Interviewer: What chemical problem does this site pose? The target is a bacterial copper chaperone, a small protein that carries copper ions to its partners, and the binder is an antibody Fv with one heavy and one light chain.

The target sequence: MKVKIKVPDMHCDHCKMTLEQSVGSLEGVSSVTVDLDARVVEADGEFELDDVVSAITNSGYSAREILDIQ
The starting binder, heavy chain then light: VH: EVQLVESGGGLVQPGGSLRLSCVASGLTSSFLPSSWVRQAPGKGLEWVSAITGSDGSTYYSDSVKGRFTISRDSSMNTLYLQMDSLRVEDTAVYFCARSNLIVVTDEFPSAGQLDYWGQGTLVTVSS VL: QSVVTQPPSVSAAPGQKVTISCSGGSFVSGSDKWSWYQQLPGTAPKLLIYDDIQRFSGIPDRFSGSKSGTSATLDITGLQTGDEADYYCGTDDESRKEGVFGGGTKLTVL

Computed backbone of the complex, before any changes:
């Protein structure tokens, strides 16, 4: 299962690294990709969406909307 | 894949009650608002009700306030619409729909971002 | 009372362009967000455009949305016979905390 989440306040490489680490550490997440230009966090694996949203918000960023679910 | 399946529609007399269910499957979230939208035969879409995922705040169109109650059981990924004091003008196909807007706080969920819809369940209110 | 107006019908030949506009009443401001839905006969609505201009996943770029003042516009280019459907815009009345859909536009491809 793959999800893309818009994170509009993500602006720098440190933001990217933080989100990759936080989301990537979640149980069931197989991979995470962060696109700084698009302001998108993509997670793949077997996970609860609420855990990904919470990881983003607990890292100090806004999870705005779901762009894609596969 | 996200799928929404409504059930509970049927024929009911004016003044009666009916409870609709909408079961979600696939990637779901308690942060995503859920909505009921209805469509009377041969007519357009009418927004009915919404519930936010984060705080469970509920919203209703003026046409159904005091008669309909939206609720959610997150443990079963199920959205409900309790319809009381039904009127002939409530006759419609009732769709459940989900927003792609993540609502973490008390923002009003938008009718403008309903990304997944069920196929609807028909409610007929007739004497 | 929250009313969104759209033309009841439009038509054009395959390959041509159509434009469908929605106008809100006094409840719509320039900061309100608009969406567009396609409803093929006998099916549930399908999201095309949200947040005024954003195409939903899988929607081809021949569908585009725009906003001017309190009005929203859906453009469909390169019309195909499969585009024959009802089209609805949606927005919110923030003062009433209600969603509002337009009355719908039937597109006929001749």

Designer: The site mixes grease with charge. Target Met1, Val3, Leu49, Val53, Ile66 and Ile69 offer hydrophobic surface, while Asp50, Arg64 and Glu65 put both signs of charge close by. A binder has to cover the first group without stranding the second. Residues are counted straight along each chain, not by an antibody scheme. All the structures are modelled, and how each edit fares is inferred from a structure predictor's view of the interface. Nothing is measured, so real binding remains unknown.

Interviewer: Round one is heavy Phe31Leu/Val104Thr/Gln113Arg. What do the old residues do?

Designer: Heavy Phe31, in CDR-H1, lies against target Asp50 and Val53. In CDR-H3, heavy Val104 has no steady contact and Gln113 only grazes Arg64 and Glu65.

The modelled interface improves, and this triple becomes the reference. Leu31 keeps both of Phe31's contacts, Thr104 lightly meets Val53, and Arg113 forms a salt bridge with Glu65. Hydrogen bonds from heavy Ser30 to Asp50 and from light Tyr50 to Glu65 disappear. The new charge pair may outweigh them, but the three edits are not separated.

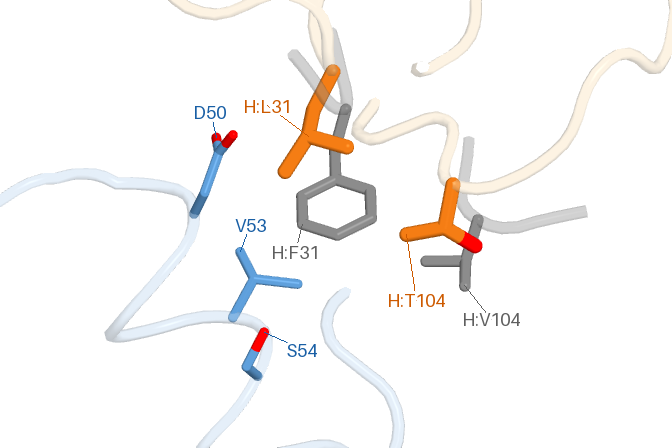
Heavy Phe31Leu/Val104Thr, old side chains gray and new ones orange, beside target Asp50, Val53 and Ser54 in blue. These views use one predicted model apiece and draw its polar contacts as dashes; a bond that most other predictions lack is treated as absent in the text.

Interviewer: Next, heavy Leu27Phe/Leu101Asn/Ile102His.

Designer: Heavy Leu27, in CDR-H1, nestles against target Met1, Leu49 and Ile69. Leu101 has slight contact with Arg64 and Glu65. Its CDR-H3 neighbor Ile102 does much more: it covers Val53, Ala63, Arg64, Glu65 and Ile66, and its backbone hydrogen-bonds to that of Arg64.

With these edits the modelled interface deteriorates sharply, so the reference stays. The model no longer places the binder with confidence, leaving no new contacts to read. One likely factor is His102, a polar side chain where a greasy one had been.

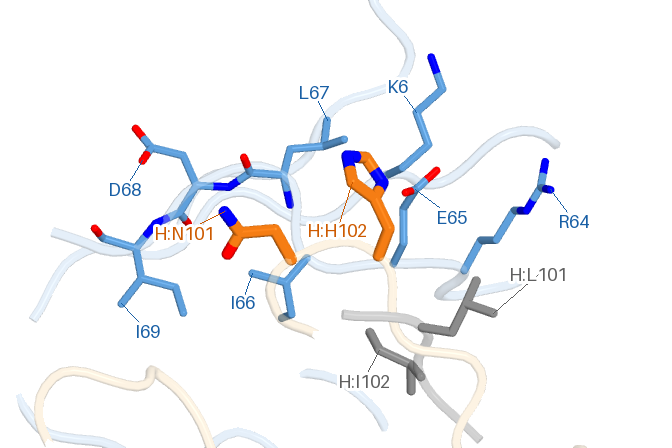
Heavy Ile102His/Leu101Asn laid onto the earlier design's pose, near target Arg64, Glu65, Ile66 and Leu67.

Interviewer: What about a gentler change at 27, in heavy Leu27Ile/Leu31Arg?

Designer: Leu27 still sits on Met1, Leu49 and Ile69, and Leu31 on Asp50 and Val53.

Again the modelled interface deteriorates by a wide margin, and the reference is kept. No trustworthy placement emerges. Arg31 could pair with Asp50 in principle, but it also sets a charge beside greasy Val53, which may cost more. Ile27 could equally be at fault.

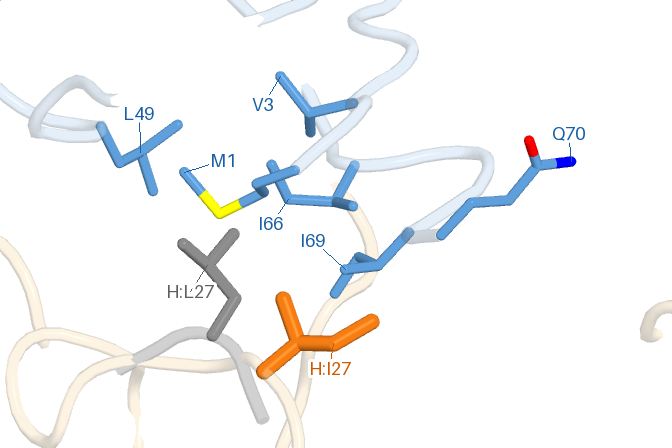
Heavy Leu27Ile laid onto the earlier design's pose, near target Met1, Val3, Leu49 and Ile69.

Interviewer: Round four is heavy Leu27Phe/Ile102Val.

Designer: Both old residues are central: Leu27 on the Met1, Leu49 and Ile69 patch, Ile102 across Val53 and the stretch from Ala63 to Ile66.

The reference survives, because the modelled interface deteriorates badly and the pose is lost. Both edits alter size, Phe being bulkier than Leu and Val smaller than Ile, so a poorer fit is plausible. Which one matters is open.

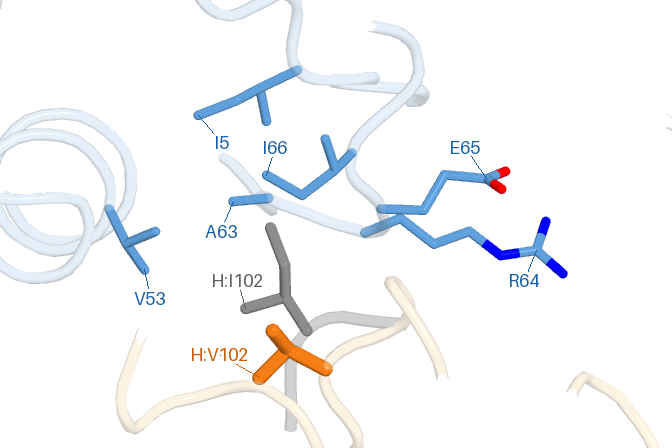
Heavy Ile102Val laid onto the earlier design's pose, near target Val53, Ala63, Arg64, Glu65 and Ile66.

Interviewer: Now the light chain: Ser29Thr/Lys33Glu.

Designer: Both positions are in CDR-L1, and neither old residue holds a steady contact with the target.

Here the modelled interface improves, and the pair joins the reference. Light Glu33 now makes a salt bridge with target Arg64, while Thr29 still touches nothing. Opposite charges offer a natural explanation, though Glu33 is never tried without Thr29.

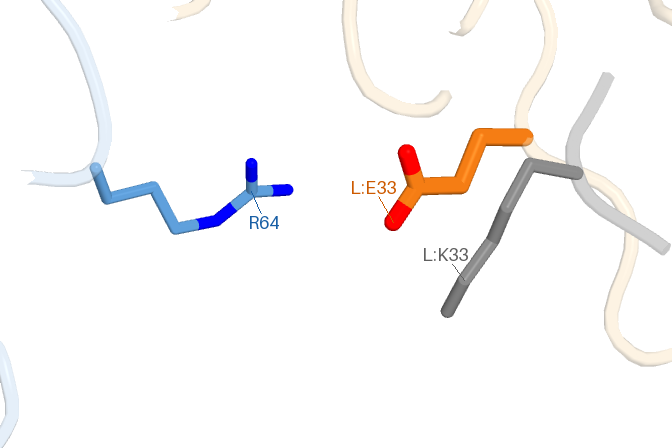
Light Lys33Glu beside target Arg64.

Interviewer: Round six spans both chains: heavy Asn100Gln/Leu101Phe/light Tyr50Phe.

Designer: Heavy Asn100, in CDR-H3, lies on target Ile66 and shares a backbone-to-backbone hydrogen bond with it. Heavy Leu101 rests on Arg64. Light Tyr50, a framework residue, lightly meets Glu65 and Leu67.

The result is a steep loss: the modelled interface deteriorates, the binding pose becomes uncertain, and the reference is unchanged. Phe50 lacks Tyr's hydroxyl, and so loses a polar group near Glu65, but any of the three edits could be responsible.

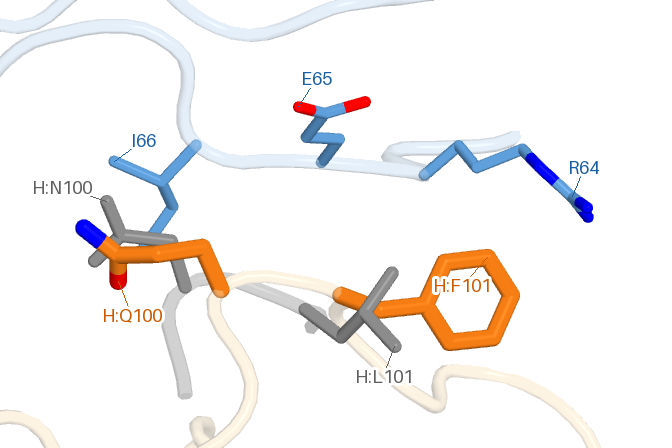
Heavy Asn100Gln/Leu101Phe near target Arg64, Glu65 and Ile66.

Interviewer: And heavy Ser29Phe/Leu32Val?

Designer: These are CDR-H1 residues. Ser29 sits against target Leu49 and hydrogen-bonds to Asp50, while Leu32 covers Leu49 and Ile66.

Far from helping, the pair makes the modelled interface deteriorate heavily, and the reference holds. The model offers no reliable placement. Phe29 cannot make a side-chain hydrogen bond to Asp50, which may matter, but the smaller Val32 is a second suspect.

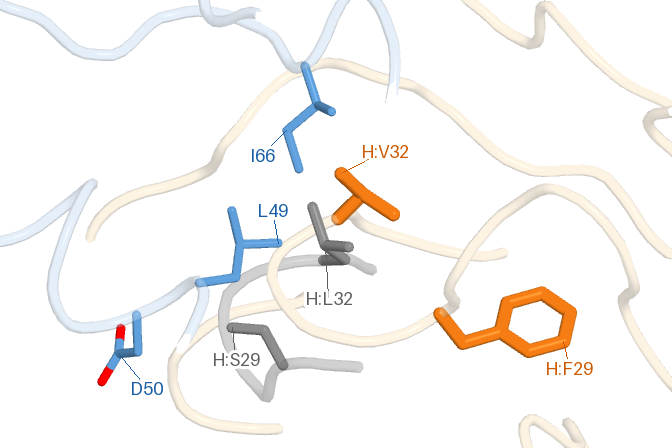
Heavy Leu32Val/Ser29Phe near target Leu49, Asp50 and Ile66.

Interviewer: Round eight makes CDR-H3 greasier: heavy Asn100Ile/Ile102Trp/Thr104Ile.

Designer: Asn100 is bonded through its backbone to Ile66, Ile102 spans Val53 and Ala63 to Ile66, and Thr104 only grazes Val53.

The modelled interface deteriorates severely, so nothing is carried forward. Confidence in the pose collapses. Trp102 is much larger than Ile and may not fit the same space, although the other two edits cannot be cleared.

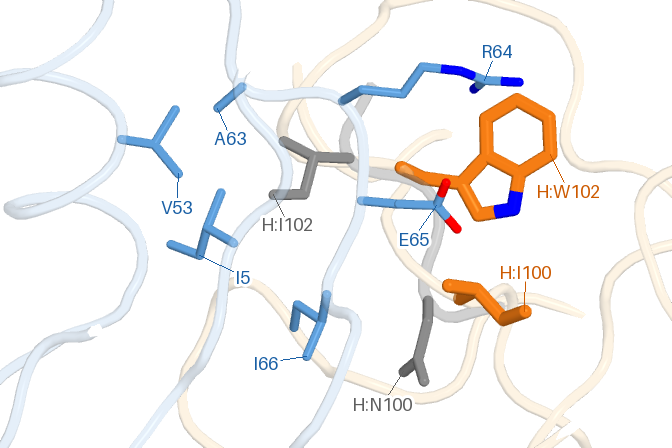
Heavy Ile102Trp/Asn100Ile laid onto the earlier design's pose, near target Val53, Ala63, Arg64, Glu65 and Ile66.

Interviewer: Then heavy Ser54Pro/Leu101Ile.

Designer: Ser54, in CDR-H2, has no steady target contact. Leu101 lies against Arg64.

This time the modelled interface improves, and both edits enter the reference. Pro54 still makes no contact, and Ile101 has only a light touch on Arg64 and Glu65. The contacts do not explain the gain.

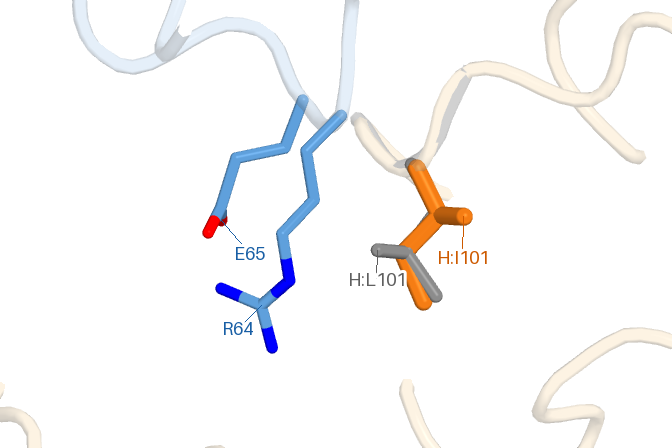
Heavy Leu101Ile near target Arg64 and Glu65.

Interviewer: Round ten is heavy Arg98Pro/light Asp51Glu. Is the light-chain half conservative?

Designer: In charge, yes. Light Asp51, in CDR-L2, forms a salt bridge with target Arg64 in the reference, and Glu is also negative. Heavy Arg98, in CDR-H3, slightly touches Ile69.

Even so, the modelled interface deteriorates drastically, with no dependable pose, and the reference remains. Proline is rigid and may disturb the loop, but Glu51's extra length is not ruled out.

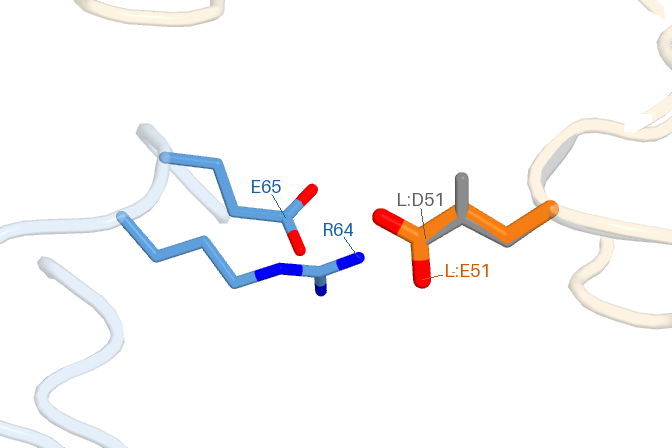
Light Asp51Glu laid onto the earlier design's pose, near target Arg64 and Glu65.

Interviewer: What about heavy Ser110Gly/Arg113Thr/light Asp52Asn?

Designer: Only heavy Arg113 has a steady contact, its salt bridge with target Glu65. Heavy Ser110 in CDR-H3 and light Asp52 in CDR-L2 have none.

The modelled interface deteriorates greatly, and the edits are dropped. A pose does survive. In it, none of the three new residues touches the target, though heavy Asn100 gains a side-chain hydrogen bond to the backbone of Ile66 and Ile101 rests on Glu65. Losing the Arg113 charge pair is the likeliest cause, without being isolated.

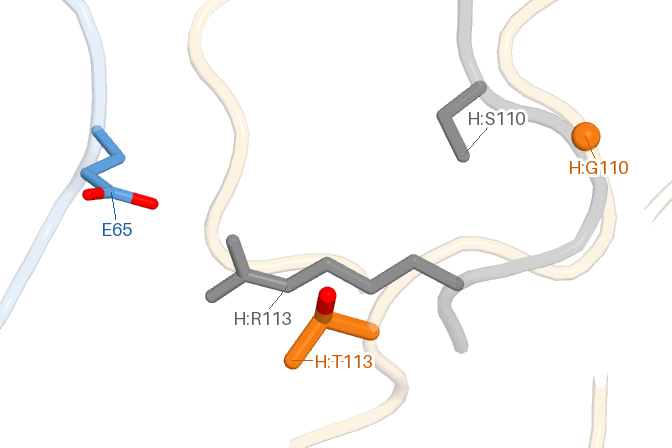
Heavy Arg113Thr/Ser110Gly near target Glu65.

Interviewer: Round twelve brings in larger residues: heavy Leu27Trp/Asn100Met/Ile102Tyr.

Designer: All three old residues are in the core of the contact: Leu27 on Met1, Leu49 and Ile69; Asn100 on Ile66; Ile102 from Val53 to Ile66.

The reference stands, since the modelled interface deteriorates by a large amount and no confident arrangement appears. The rings of Trp27 and Tyr102 probably demand more room than the aliphatic side chains they replace. Met100's share is unknown.

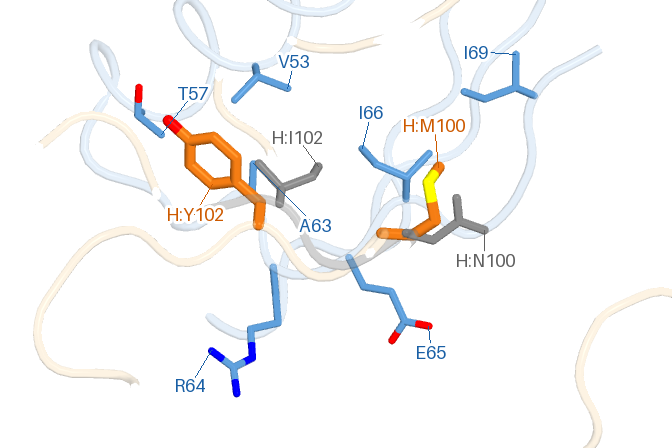
Heavy Ile102Tyr/Asn100Met near target Val53, Ala63, Arg64, Glu65 and Ile66.

Interviewer: Next, heavy Asn100Gln/Ile102Val/light Asp51Tyr.

Designer: The heavy pair holds the backbone bonds to target Ile66 and Arg64, and light Asp51 has its salt bridge with Arg64.

The modelled interface deteriorates markedly again, leaving the reference as it was. Yet Gln100 and Val102 reproduce every listed contact of the residues they replace. Tyr51 swaps the salt bridge for a hydrogen bond and packing against Arg64. The lost negative charge may contribute, but the contacts hardly account for so large a drop.

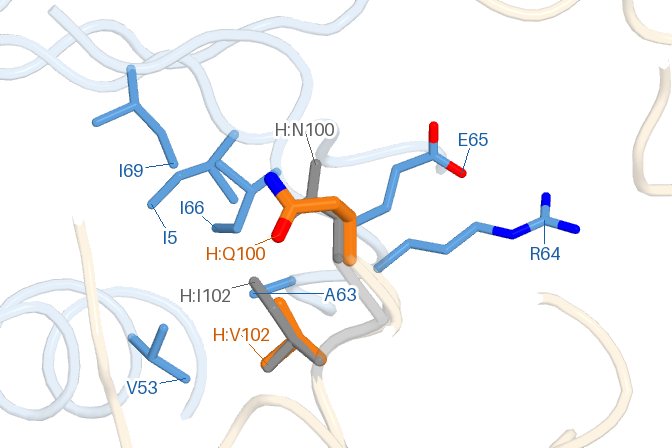
Heavy Ile102Val/Asn100Gln near target Val53, Arg64, Glu65 and Ile66.

Interviewer: Round fourteen: heavy Leu27Phe/Thr104Val/Arg113Tyr.

Designer: Leu27 covers Met1, Leu49 and Ile69, Thr104 skims Val53, and Arg113 pairs with Glu65.

No gain here: the modelled interface deteriorates strongly, the pose is unresolved, and the reference does not move. Tyr113 has no positive charge to offer Glu65, a plausible part of the loss, with Phe27 another candidate.

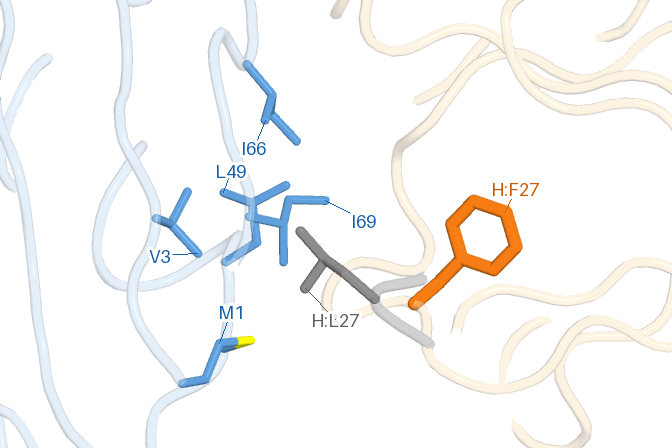
Heavy Leu27Phe laid onto the earlier design's pose, near target Met1, Val3, Leu49 and Ile69.

Interviewer: And heavy Ser30Asp/Phe108Arg/Ala111Ile?

Designer: Ser30, in CDR-H1, just reaches target Asp50. Phe108 and Ala111, both in CDR-H3, have no steady contact.

The modelled interface improves, and all three edits are carried into the reference. None of the new residues holds a steady target contact, so the contacts give no reason for the gain.

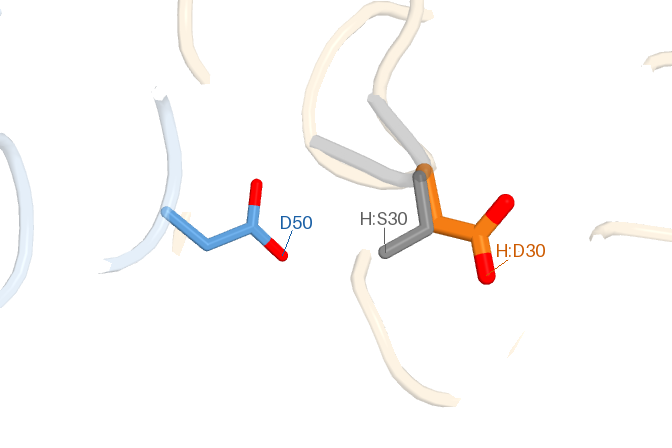
Heavy Ser30Asp near target Asp50.

Interviewer: Round sixteen is heavy Ser34Met/Asp55Arg.

Designer: Neither Ser34 in CDR-H1 nor Asp55 in CDR-H2 steadily touches the target.

Still, the modelled interface deteriorates sharply, and the reference is retained. The new residues make no contact either. Elsewhere, heavy Arg113 now lies close to target Arg64, a like charge, and Asn100 trades its packing on Ile66 for a side-chain hydrogen bond to that residue's backbone. The clash of charges may explain part of the loss.

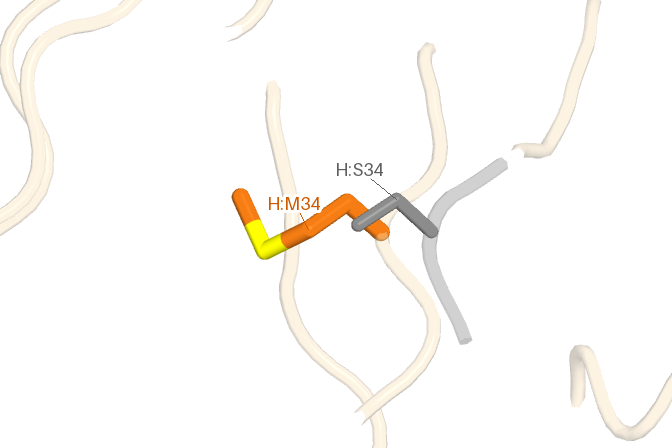
Heavy Ser34Met, with no target residue close enough to be drawn.

Interviewer: Which design is the overall best?

Designer: The reference set in round fifteen, which combines the edits of rounds one, five, nine and fifteen. Its modelled interface improves greatly on the start.

The final binder, heavy chain then light: VH: EVQLVESGGGLVQPGGSLRLSCVASGLTSDLLPSSWVRQAPGKGLEWVSAITGPDGSTYYSDSVKGRFTISRDSSMNTLYLQMDSLRVEDTAVYFCARSNIIVTTDERPSIGRLDYWGQGTLVTVSS VL: QSVVTQPPSVSAAPGQKVTISCSGGSFVTGSDEWSWYQQLPGTAPKLLIYDDIQRFSGIPDRFSGSKSGTSATLDITGLQTGDEADYYCGTDDESRKEGVFGGGTKLTVL

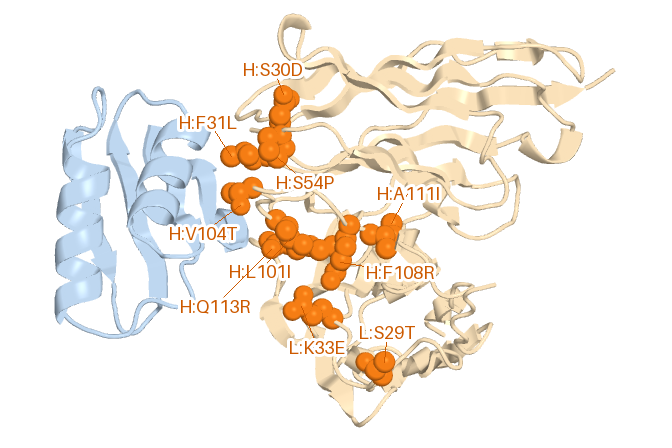
The whole final complex, target pale blue and binder pale orange, with side chains that differ from the start as orange spheres.

Interviewer: What, then, does this target want from a binder?

Designer: The predictions favor a compact, greasy heavy-chain core. Leu27 covers Met1, Leu49 and Ile69; Leu31 and Leu32 extend the cover to Val53 and Ile66; Ile102 spans Val53 to Ile66. Every set with Phe, Ile or Trp at 27, or with His, Val, Trp or Tyr at 102, fares far worse. Those edits always come in company, though, and Val102 can keep its contacts.

Around that core, polarity has specific jobs. Heavy 29 suits a small residue that can hydrogen-bond to Asp50. Asn100 lies on Ile66 and bonds to it through the backbone, and no set that replaces it gains. Heavy 113 favors a positive charge facing Glu65, since the sets with Thr or Tyr there both lose.

The light chain is less settled. Glu33 arrives with a gain and a salt bridge to Arg64, but that bridge is not among the final model's main contacts. Asp51 is best left alone on present evidence, even though it ends up near Glu65, a like charge.

What to avoid, then, is bulky rings or polar groups in the leucine and isoleucine positions, and loss of the positive charge at heavy 113. Residues that never touch the target also deserve caution: heavy Ser34Met/Asp55Arg is predicted to do serious harm without a single direct contact.